The starting design is a 120-residue nanobody modelled against a BEACH domain-containing protein from Actinomycetes, with all three of its CDR loops touching the target. Structures and binding outcomes alike are computer predictions, not measurements. Numbering runs sequentially along each chain and follows no antibody scheme.

Target, possibly a single domain of the protein: MQLITAFDTAFGEFDRLVHEVRDDQWHAATPCADWSVRELVNHLVSEHLWAPHLLGGATLEDVGDRFDGDVLDGDPVLAWERAATASYPAFHREGALRGPVHVTGGEVPAPVYGWQMTADLAVHAWDLARGIEAEVIIPDELARTLHEQAEPEIPADGLPGLFGPPVEVPSSASPQDRLLALLGRRP

Starting nanobody: QVQLVESGGGMVQPGGSLRLSCAASGFIIRRYDMSWVRRAPGKGPEWVSYILAVDDALIYADSVKGRFTISRDNAKNTLYLQMNSLKPEDTALYYCARFFLLGRRLYAYWGQGTQVTVSS

A model of the two together, with the target as the first chain:
């Protein structure tokens, strides 16, 4: 599966779900134990405020703490729309995926960052959907691709502070359920 | 346990060639993103080349593009770096790495490195 197709699919699904959040749902719990709907959306807004800077060659020091804390500006949907308007074109700019991206611990190729952002969008679209009692669709090819990328790196005890241990699923589980279970979710 | 053992370094004159090998054990190399990284004297680490598990994409730093070729032999569980048209500025300790990115933090396993020296 091509990266930009995968990114667009995950991005579209998360964007759709943000616009489905009702006013009384922003404090609802999500499968991310530490995050309400609002906090989950705040995470994605922050990551997509970062993206144009990192894709443009900025260091972590250049950005600093600018996007730490609450980045929702009293209107979470508008905050997402503004971050998305900056981030989506940054990934589609000619040459965006050719440069390095500066991260903690070194540099990576921009496609590596793009796949991480795609996974973040797809998995948190599911978390958001659960928090607002909506449907999400992670297409089978995308779910298999993300699962294959993540599986070798996920330890049996999970990654403390990030996600819990992988959850067992039946042999008949869908590709979406396998991905979510690998990342400590109960589909 | 994860182990990466580099070999194939040495002294070569400018314009020469070397082939570096990285023997991997404790994991299946085809399933992971792999890279070559070098450290020149008095400098920090510089990535040289990547091979991505997802689509076998080959990615090179501008300074080596057209001269170096990354590859892997899945049957031998070995990563390679073919280095042609070597220059004095290619002199460095070359490391094989298995890496992954989570969020904005890079995690990596490194070998011991193999020295490449390009001099007249």
């Amino acid at each position: 599966m091509q990266l930009i197709t995968a990114f667009d699919t995950a991005f579209g699904e998360f964007d759709r779900l943000v616009h489905e959040v009702r006013d009384d749902q922003w404090h609802a719990a999500t499968p991310c134990a530490d995050w309400s709907v609002r906090e989950l959306v705040n995470h994605l807004v922050s990551e997509h405020l970062w993206a144009p800077h990192l894709l443009g060659g900025a260091t972590l020091e250049d950005v600093g703490d600018r996007f730490d804390g609450d980045v929702l500006d009293g209107d979470p949907v508008l905050a997402w729309e503004r971050a998305a308007t900056a981030s989506y074109p940054a990934f589609h700019r000619e040459g965006a995926l050719r440069g390095p991206v500066h991260v903690t611990g070194g540099e990576v190729p921009a496609p590596v960052y793009g796949w991480q952002m795609t996974a973040d969008l797809a998995v948190h679209a599911w978390d958001l959907a659960r928090g607002i009692e909506a449907e999400v669709i992670i297409p089978d090819e995308l779910a298999r691709t993300l699962h294959e990328q993540a599986e070798p790196e996920i330890p049996a005890d999970g990654l403390p502070g990030l996600f819990g241990p992988p959850v067992e699923v039946p042999s008949s589980a869908s590709p979406q359920d396998r991905l979510l279970a690998l990342l400590g979710r109960r589909p | 346990q994860v182990q990466l053992v580099e070999s194939g370094g040495g002294m070569v004159q400018p314009g020469g060639s070397l082939r570096l090998s990285c023997a991997a054990s404790g994991f299946i190399i085809r399933r992971y993103d792999m890279s070559w990284v070098r450290r020149a004297p008095g400098k920090g680490p510089e990535w040289v080349s990547y091979i991505l598990a997802v689509d076998d994409a080959l990615i090179y730093a501008d300074s080596v593009k057209g001269r170096f070729t990354i590859s892997r032999d899945n049957a031998k569980n070995t990563l390679y770096l073919q280095m042609n048209s070597l220059k004095p500025e290619d002199t460095a300790l070359y490391y094989c790495a298995r890496f992954f990115l989570l969020g904005r933090r890079l995690y990596a396993y490194w070998g011991q490195g193999t020295q490449v020296t390009v001099s007249s």

In CDR3, Leu101 sits in a largely nonpolar patch of the target, Arg104 forms a salt bridge with target Glu47, and the loop's backbone hydrogen-bonds to the target strand at Thr104. CDR2 covers target Pro109 and Val112, while its Tyr50 and the framework's Trp47 hydrogen-bond to target Glu107. Along an acidic helical stretch, the binder's Arg31 and Arg98 pair with target Glu151 and Glu153, respectively. Each variant below makes one swap in the template, meaning the best design so far, and is ranked against it.

In CDR3, Leu101 nestles among target Val103, Val112, Tyr113 and Gln116. What does L101Y do?

Result: The swap is predicted to be strongly deleterious, and the nanobody can no longer be placed with confidence. Tyrosine's ring and hydroxyl probably need more room than this patch offers.

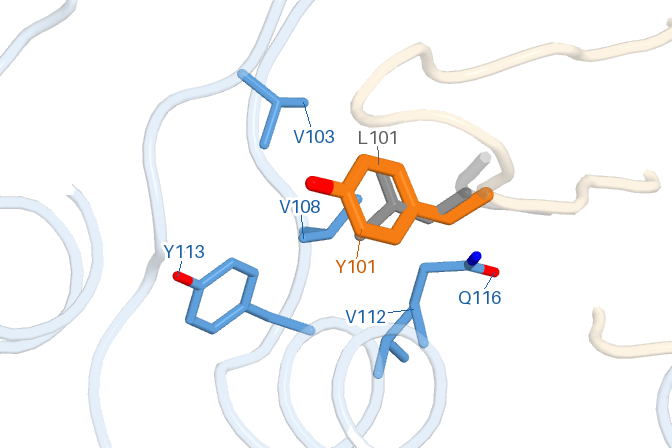
L101Y, with the old side chain in gray, the new one in orange, and target Val103, Val108, Val112, Tyr113 and Gln116 in blue. Throughout, dashed lines are the polar contacts of just the one model drawn; the text goes by what most predictions agree on, which may be fewer bonds.

Ala53 in CDR2 makes no lasting contact with the target. How does A53K fare?

Result: Predicted affinity rises, and this variant becomes the template. Lys53 lies against target Gln149 and hydrogen-bonds to its backbone, while the binder's Phe99 and Leu106 pick up target Pro109 and Gly106, respectively. The long lysine seems to span a gap that alanine cannot.

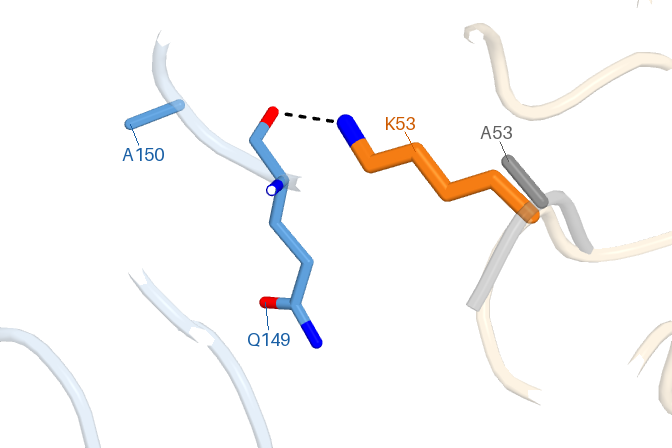
A53K beside target Gln149 and Ala150.

Leu106 in CDR3 shares a backbone hydrogen bond with target Thr104 and rests on Gly105, Gly106 and Val108. What follows from L106W?

Result: Computed binding goes down sharply, with no reliable bound arrangement. The bulky indole may keep the two backbones from pairing.

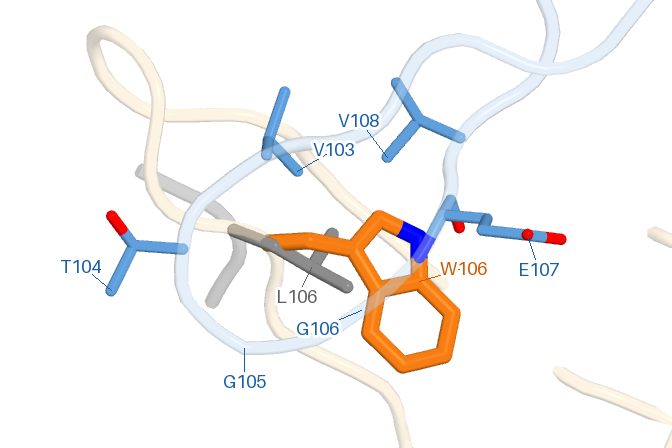
L106W along the target segment from Val103 to Val108.

In the template, Tyr50 of CDR2 leans on target Pro109. What is the effect of Y50L?

Result: The predicted effect is strongly negative, and the model settles on no convincing complex. Branched leucine may fit poorly against the proline, though that is only a guess.

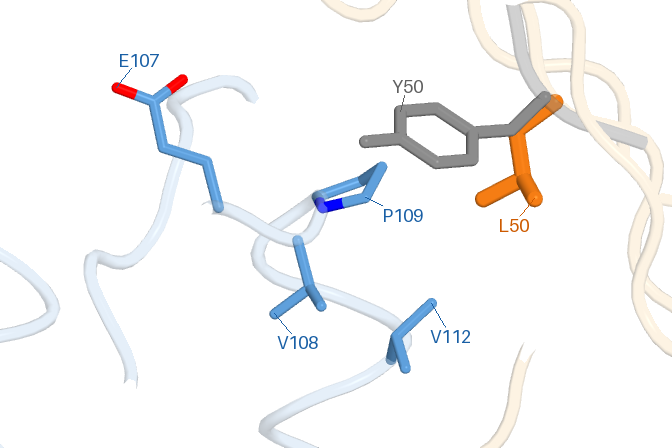
Y50L near target Glu107, Val108, Pro109 and Val112.

Leu52 in CDR2 touches target Val112. How does L52W compare?

Result: This variant is predicted to bind more weakly. Trp52 reaches target Pro111 and Trp115 as well as Val112, but other contacts shift: the binder's Trp47 and Tyr50 gain some, while its Val54, Phe99 and Leu106 lose some. The large ring apparently makes room at the expense of the wider fit.

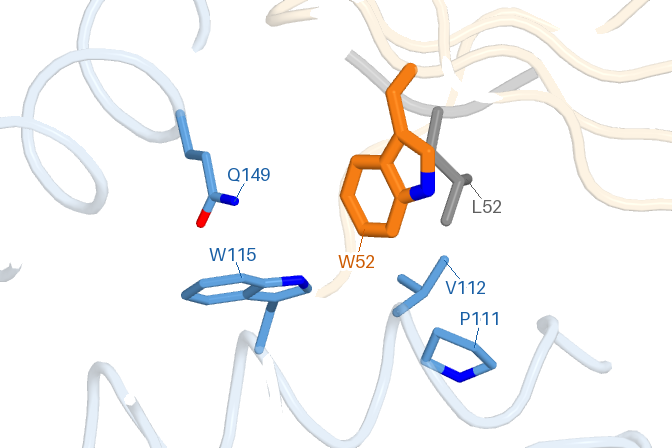
L52W with target Pro111, Val112, Trp115 and Gln149.

Arg104 in CDR3 pairs with target Glu47, lies along Trp50 and Leu54, and bonds backbone to backbone with Thr104. What happens with R104L?

Result: Predicted affinity falls steeply, and no trustworthy binding geometry emerges. Leucine is shorter and uncharged, so losing the salt bridge is a likely cause.

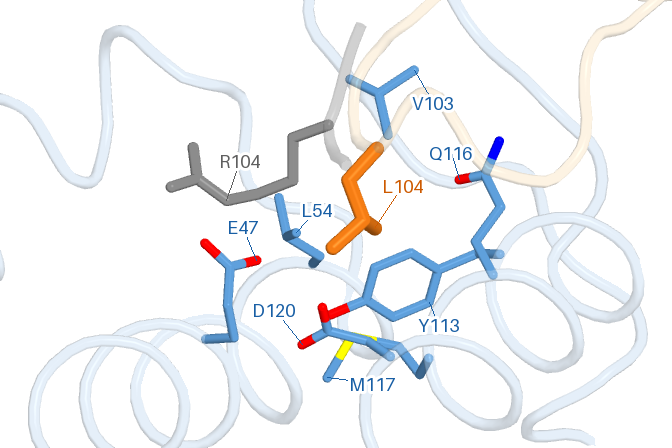
R104L amid target residues including Glu47, Leu54, Val103 and Tyr113.

The binder's Tyr50 lays an aromatic ring against target Pro109. What does Y50M, with its flexible side chain, do?

Result: It is predicted to be highly deleterious. Met50 touches target Pro109 and Val112, and the binder's Trp47 also reaches Pro109, but its Leu52 loses Val112 and its Phe99 loses Pro109. Methionine may disturb how these neighbours share the surface.

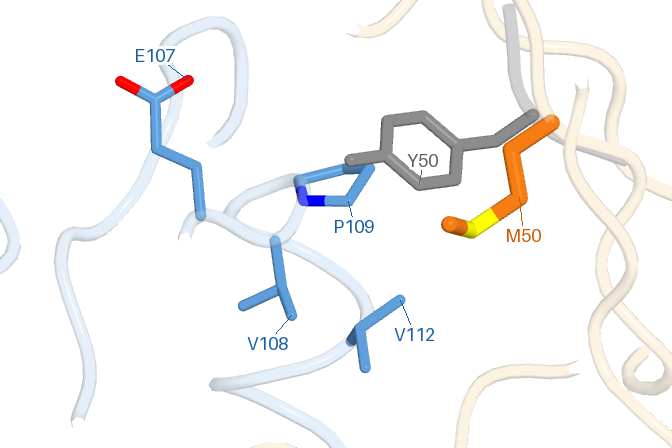
Y50M facing target Glu107, Val108, Pro109 and Val112.

Y50R puts a positive charge where the binder's tyrosine meets target Pro109. How does it rank?

Result: Computed binding drops far below the template's, and the nanobody's placement becomes uncertain. Although target Glu107 is nearby, a long charged side chain may be hard to bury here.

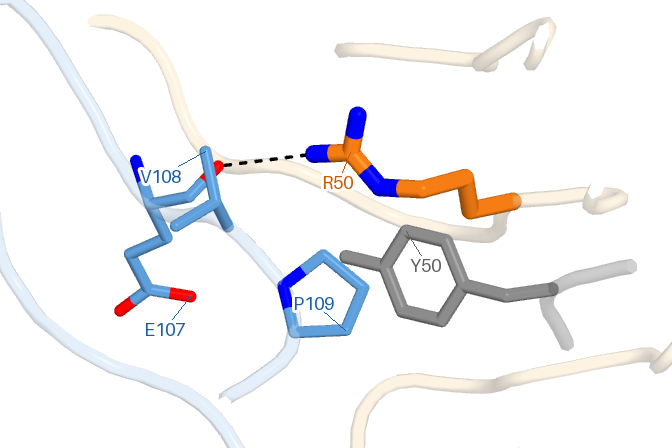
Y50R next to target Glu107, Val108 and Pro109.

Phe100 in CDR3 rests against target Glu153. What comes of F100N?

Result: The variant is predicted to bind much more weakly and yields no dependable complex. Small, polar asparagine presumably cannot replace the ring's broad packing surface, which may also help shape the loop.

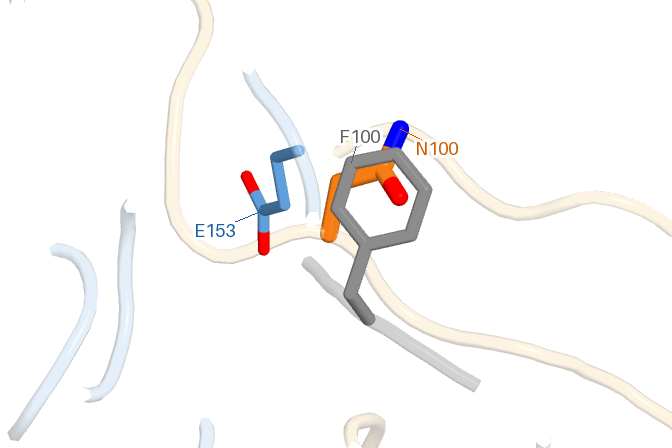
F100N with target Glu153.

Y50S replaces the binder's ring on target Pro109 with a small polar side chain. Which way does the prediction move?

Result: The predicted effect is positive, and Ser50 joins Lys53 in the template. Serine only grazes Pro109, but the binder's Trp47 now covers that proline and makes a hydrogen bond with target Glu107 involving the backbone. A small residue may leave the tryptophan room to settle.

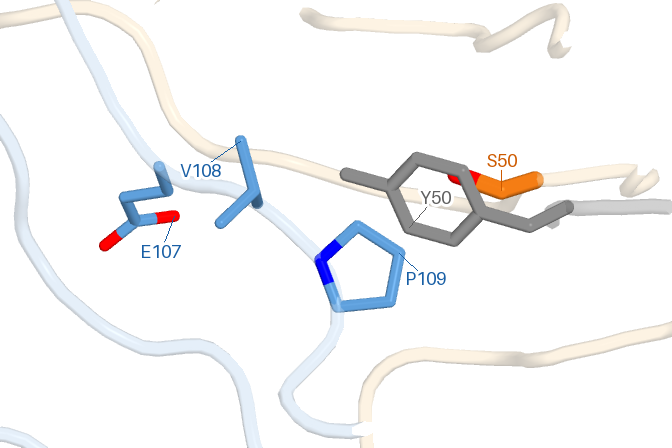
Y50S beside target Glu107, Val108 and Pro109.

Asp33 in CDR1 just brushes target Val112. What does D33S change?

Result: Predicted affinity falls a long way. Ser33 holds no consistent contact with the target, but so small a change does not explain the loss. The aspartate might support the binder's own loops.

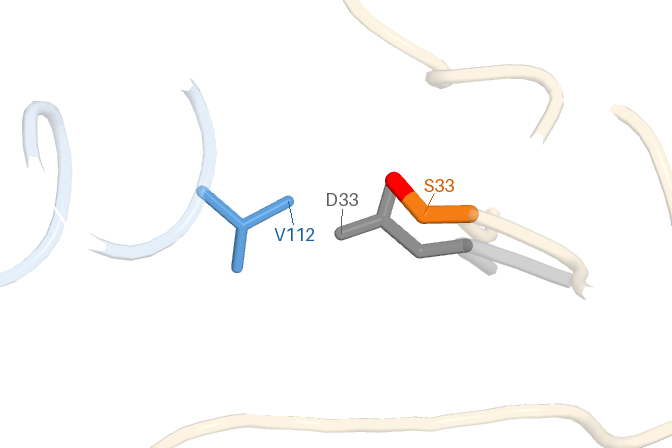
D33S near target Val112.

Tyr32 in CDR1 lies against target Pro152 and Glu153 and hydrogen-bonds to the proline's backbone. How does Y32H fare?

Result: The swap is predicted to be beneficial and is carried forward. His32 stays on Pro152 and hydrogen-bonds to Glu153 instead. Its compact, polar ring may be a better partner for this acidic stretch.

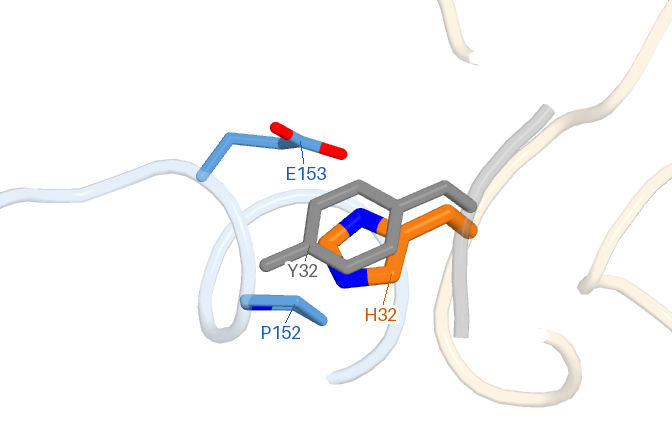
Y32H with target Pro152 and Glu153.

The binder's Leu52 makes a nonpolar contact with target Val112. What is the effect of L52T?

Result: Computed binding goes down. Thr52 hardly reaches the valine, although the binder's Trp47 and Ser50 gain packing against target Glu107 and Pro109, respectively. Taken with the tryptophan variant, this suggests that a medium-sized hydrophobic side chain fits best.

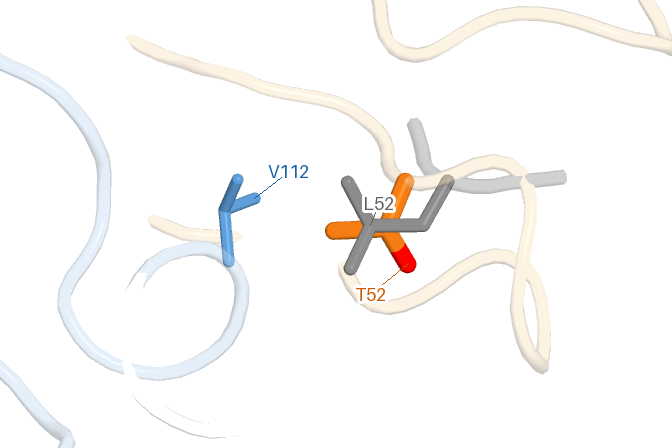
L52T opposite target Val112.

The binder's Leu106 covers target Gly105, Gly106 and Val108 while its backbone pairs with Thr104. What does L106T do?

Result: The predicted effect is large and negative. Thr106 hydrogen-bonds to the backbone of target Thr104, and the binder's Arg104 gains a bond there too, but leucine's packing is gone and the binder's Arg105 loses touch with that threonine. Hydrogen bonds seem unable to make up for the lost packing.

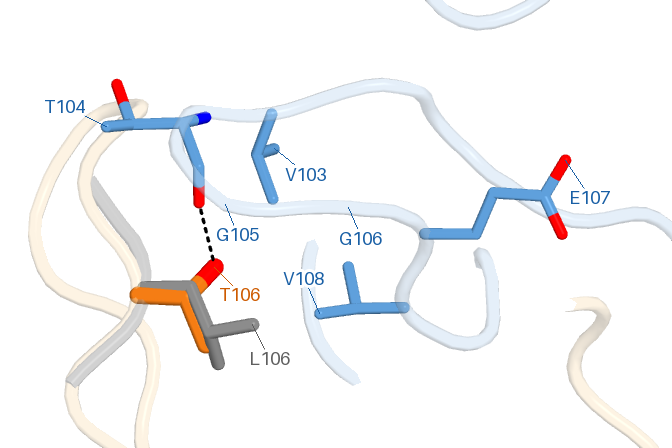
L106T alongside target residues Val103 through Val108.

In a template that now carries His32, Ser50 skims target Pro109. How does the reverse swap, S50Y, rank?

Result: This variant is predicted to bind more tightly and becomes the template. Tyr50 takes Pro109 back from the binder's Trp47, which trades its hydrogen bond with target Glu107 for packing, and the binder's Ile59 leaves target Pro111. The contacts do not explain why both directions come out ahead. His32 may alter the preference, or the predictions may simply vary.

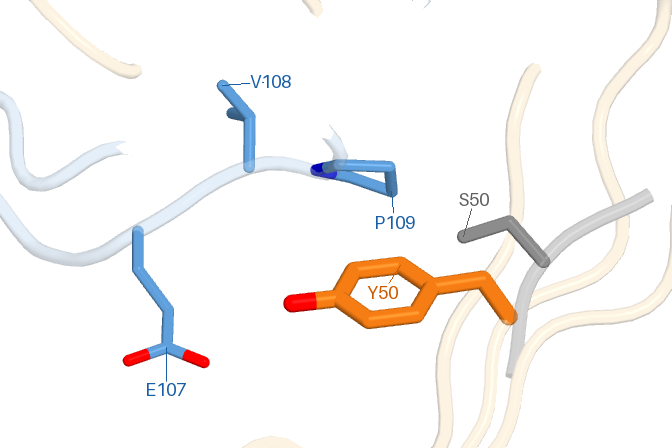
S50Y near target Glu107, Val108 and Pro109.

The binder's Arg104 engages target Glu47, Trp50, Leu54 and the backbone of Thr104. What follows from R104K?

Result: The swap is predicted to be roughly neutral, and the template keeps arginine. Lys104 preserves the salt bridge, the packing and the backbone bond. Set beside the leucine variant, this points to a need for a positive charge on a long side chain.

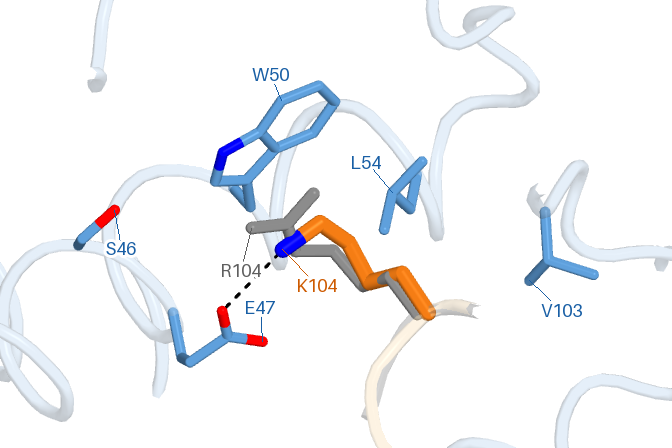
R104K among target Ser46, Glu47, Trp50, Leu54 and Val103.

The binder's Leu101 now contacts target Val103, Val108, Val112, Tyr113 and Gln116. How does L101F compare?

Result: Predicted affinity falls markedly. Phe101 touches the same residues and the binder's Ile59 gains target Pro111, but its Phe99 loses target Val108 and its Arg104 loses target Leu54. Since tyrosine also fares badly, the trouble is probably the ring's bulk and shape, with or without a hydroxyl.

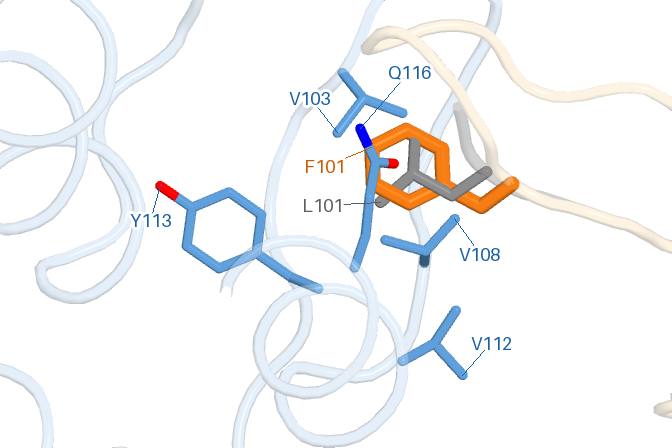
L101F with target Val103, Val108, Val112, Tyr113 and Gln116.

In this template, the binder's Leu106 rests on target Gly105 and keeps its backbone bond to Thr104. What happens with L106D?

Result: The swap is predicted to be severely deleterious, leaving no well-defined complex. Burying a charge beside the paired backbones is likely to be costly.

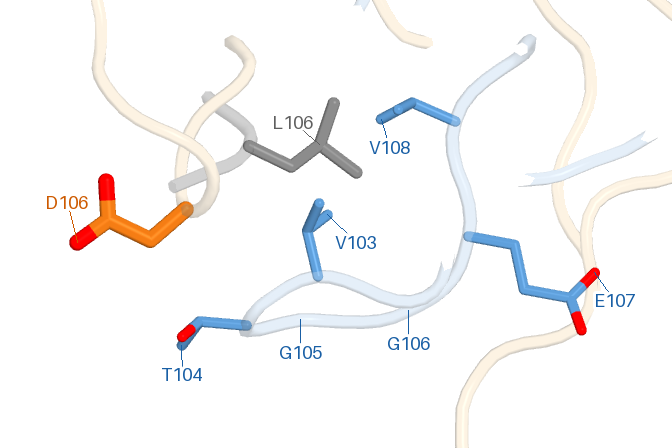
L106D by the target stretch from Val103 to Val108.

The best design overall differs from the start by Y32H and A53K, with position 50 back at tyrosine. Its predicted binding ranks far above the starting design's, and its interface is modelled with confidence.

Final nanobody: QVQLVESGGGMVQPGGSLRLSCAASGFIIRRHDMSWVRRAPGKGPEWVSYILKVDDALIYADSVKGRFTISRDNAKNTLYLQMNSLKPEDTALYYCARFFLLGRRLYAYWGQGTQVTVSS

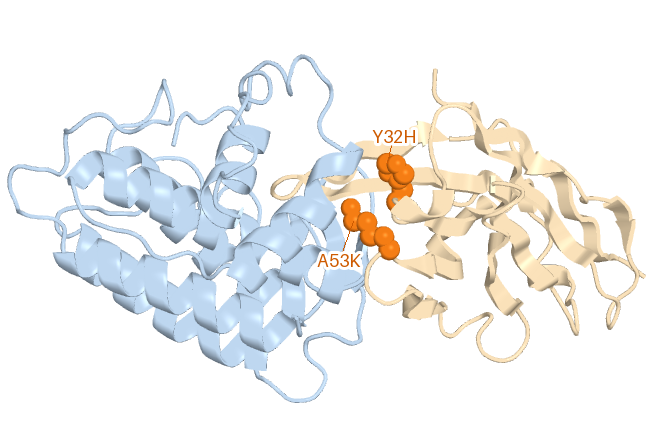
The whole final complex, with the target in pale blue, the binder in pale orange, and the side chains from Y32H and A53K as orange spheres.

Against this target, the predictions favor a CDR3 that pairs its backbone with target Thr104 and carries closely fitting side chains. That means leucine at binder position 101 for the patch around target Val103, Val112 and Tyr113, leucine at 106 against target Gly105, phenylalanine at 100, and arginine or lysine at 104 for target Glu47. The target's helical stretch from Gln149 to Glu153 suits hydrogen-bond donors and positive charges. There the binder's His32 and Lys53 join Arg31 and Arg98, with Lys53 also forming a salt bridge to target Glu153 in the final model.

Elsewhere on the binder, the predictions prefer leucine at 52, tyrosine or, depending on context, serine at 50, and aspartate at 33 despite its faint contact. They argue against aromatic rings at 101, much bulkier or small polar residues at 52 and 106, asparagine at 100, loss of the charge at 104, and leucine, methionine or arginine at 50.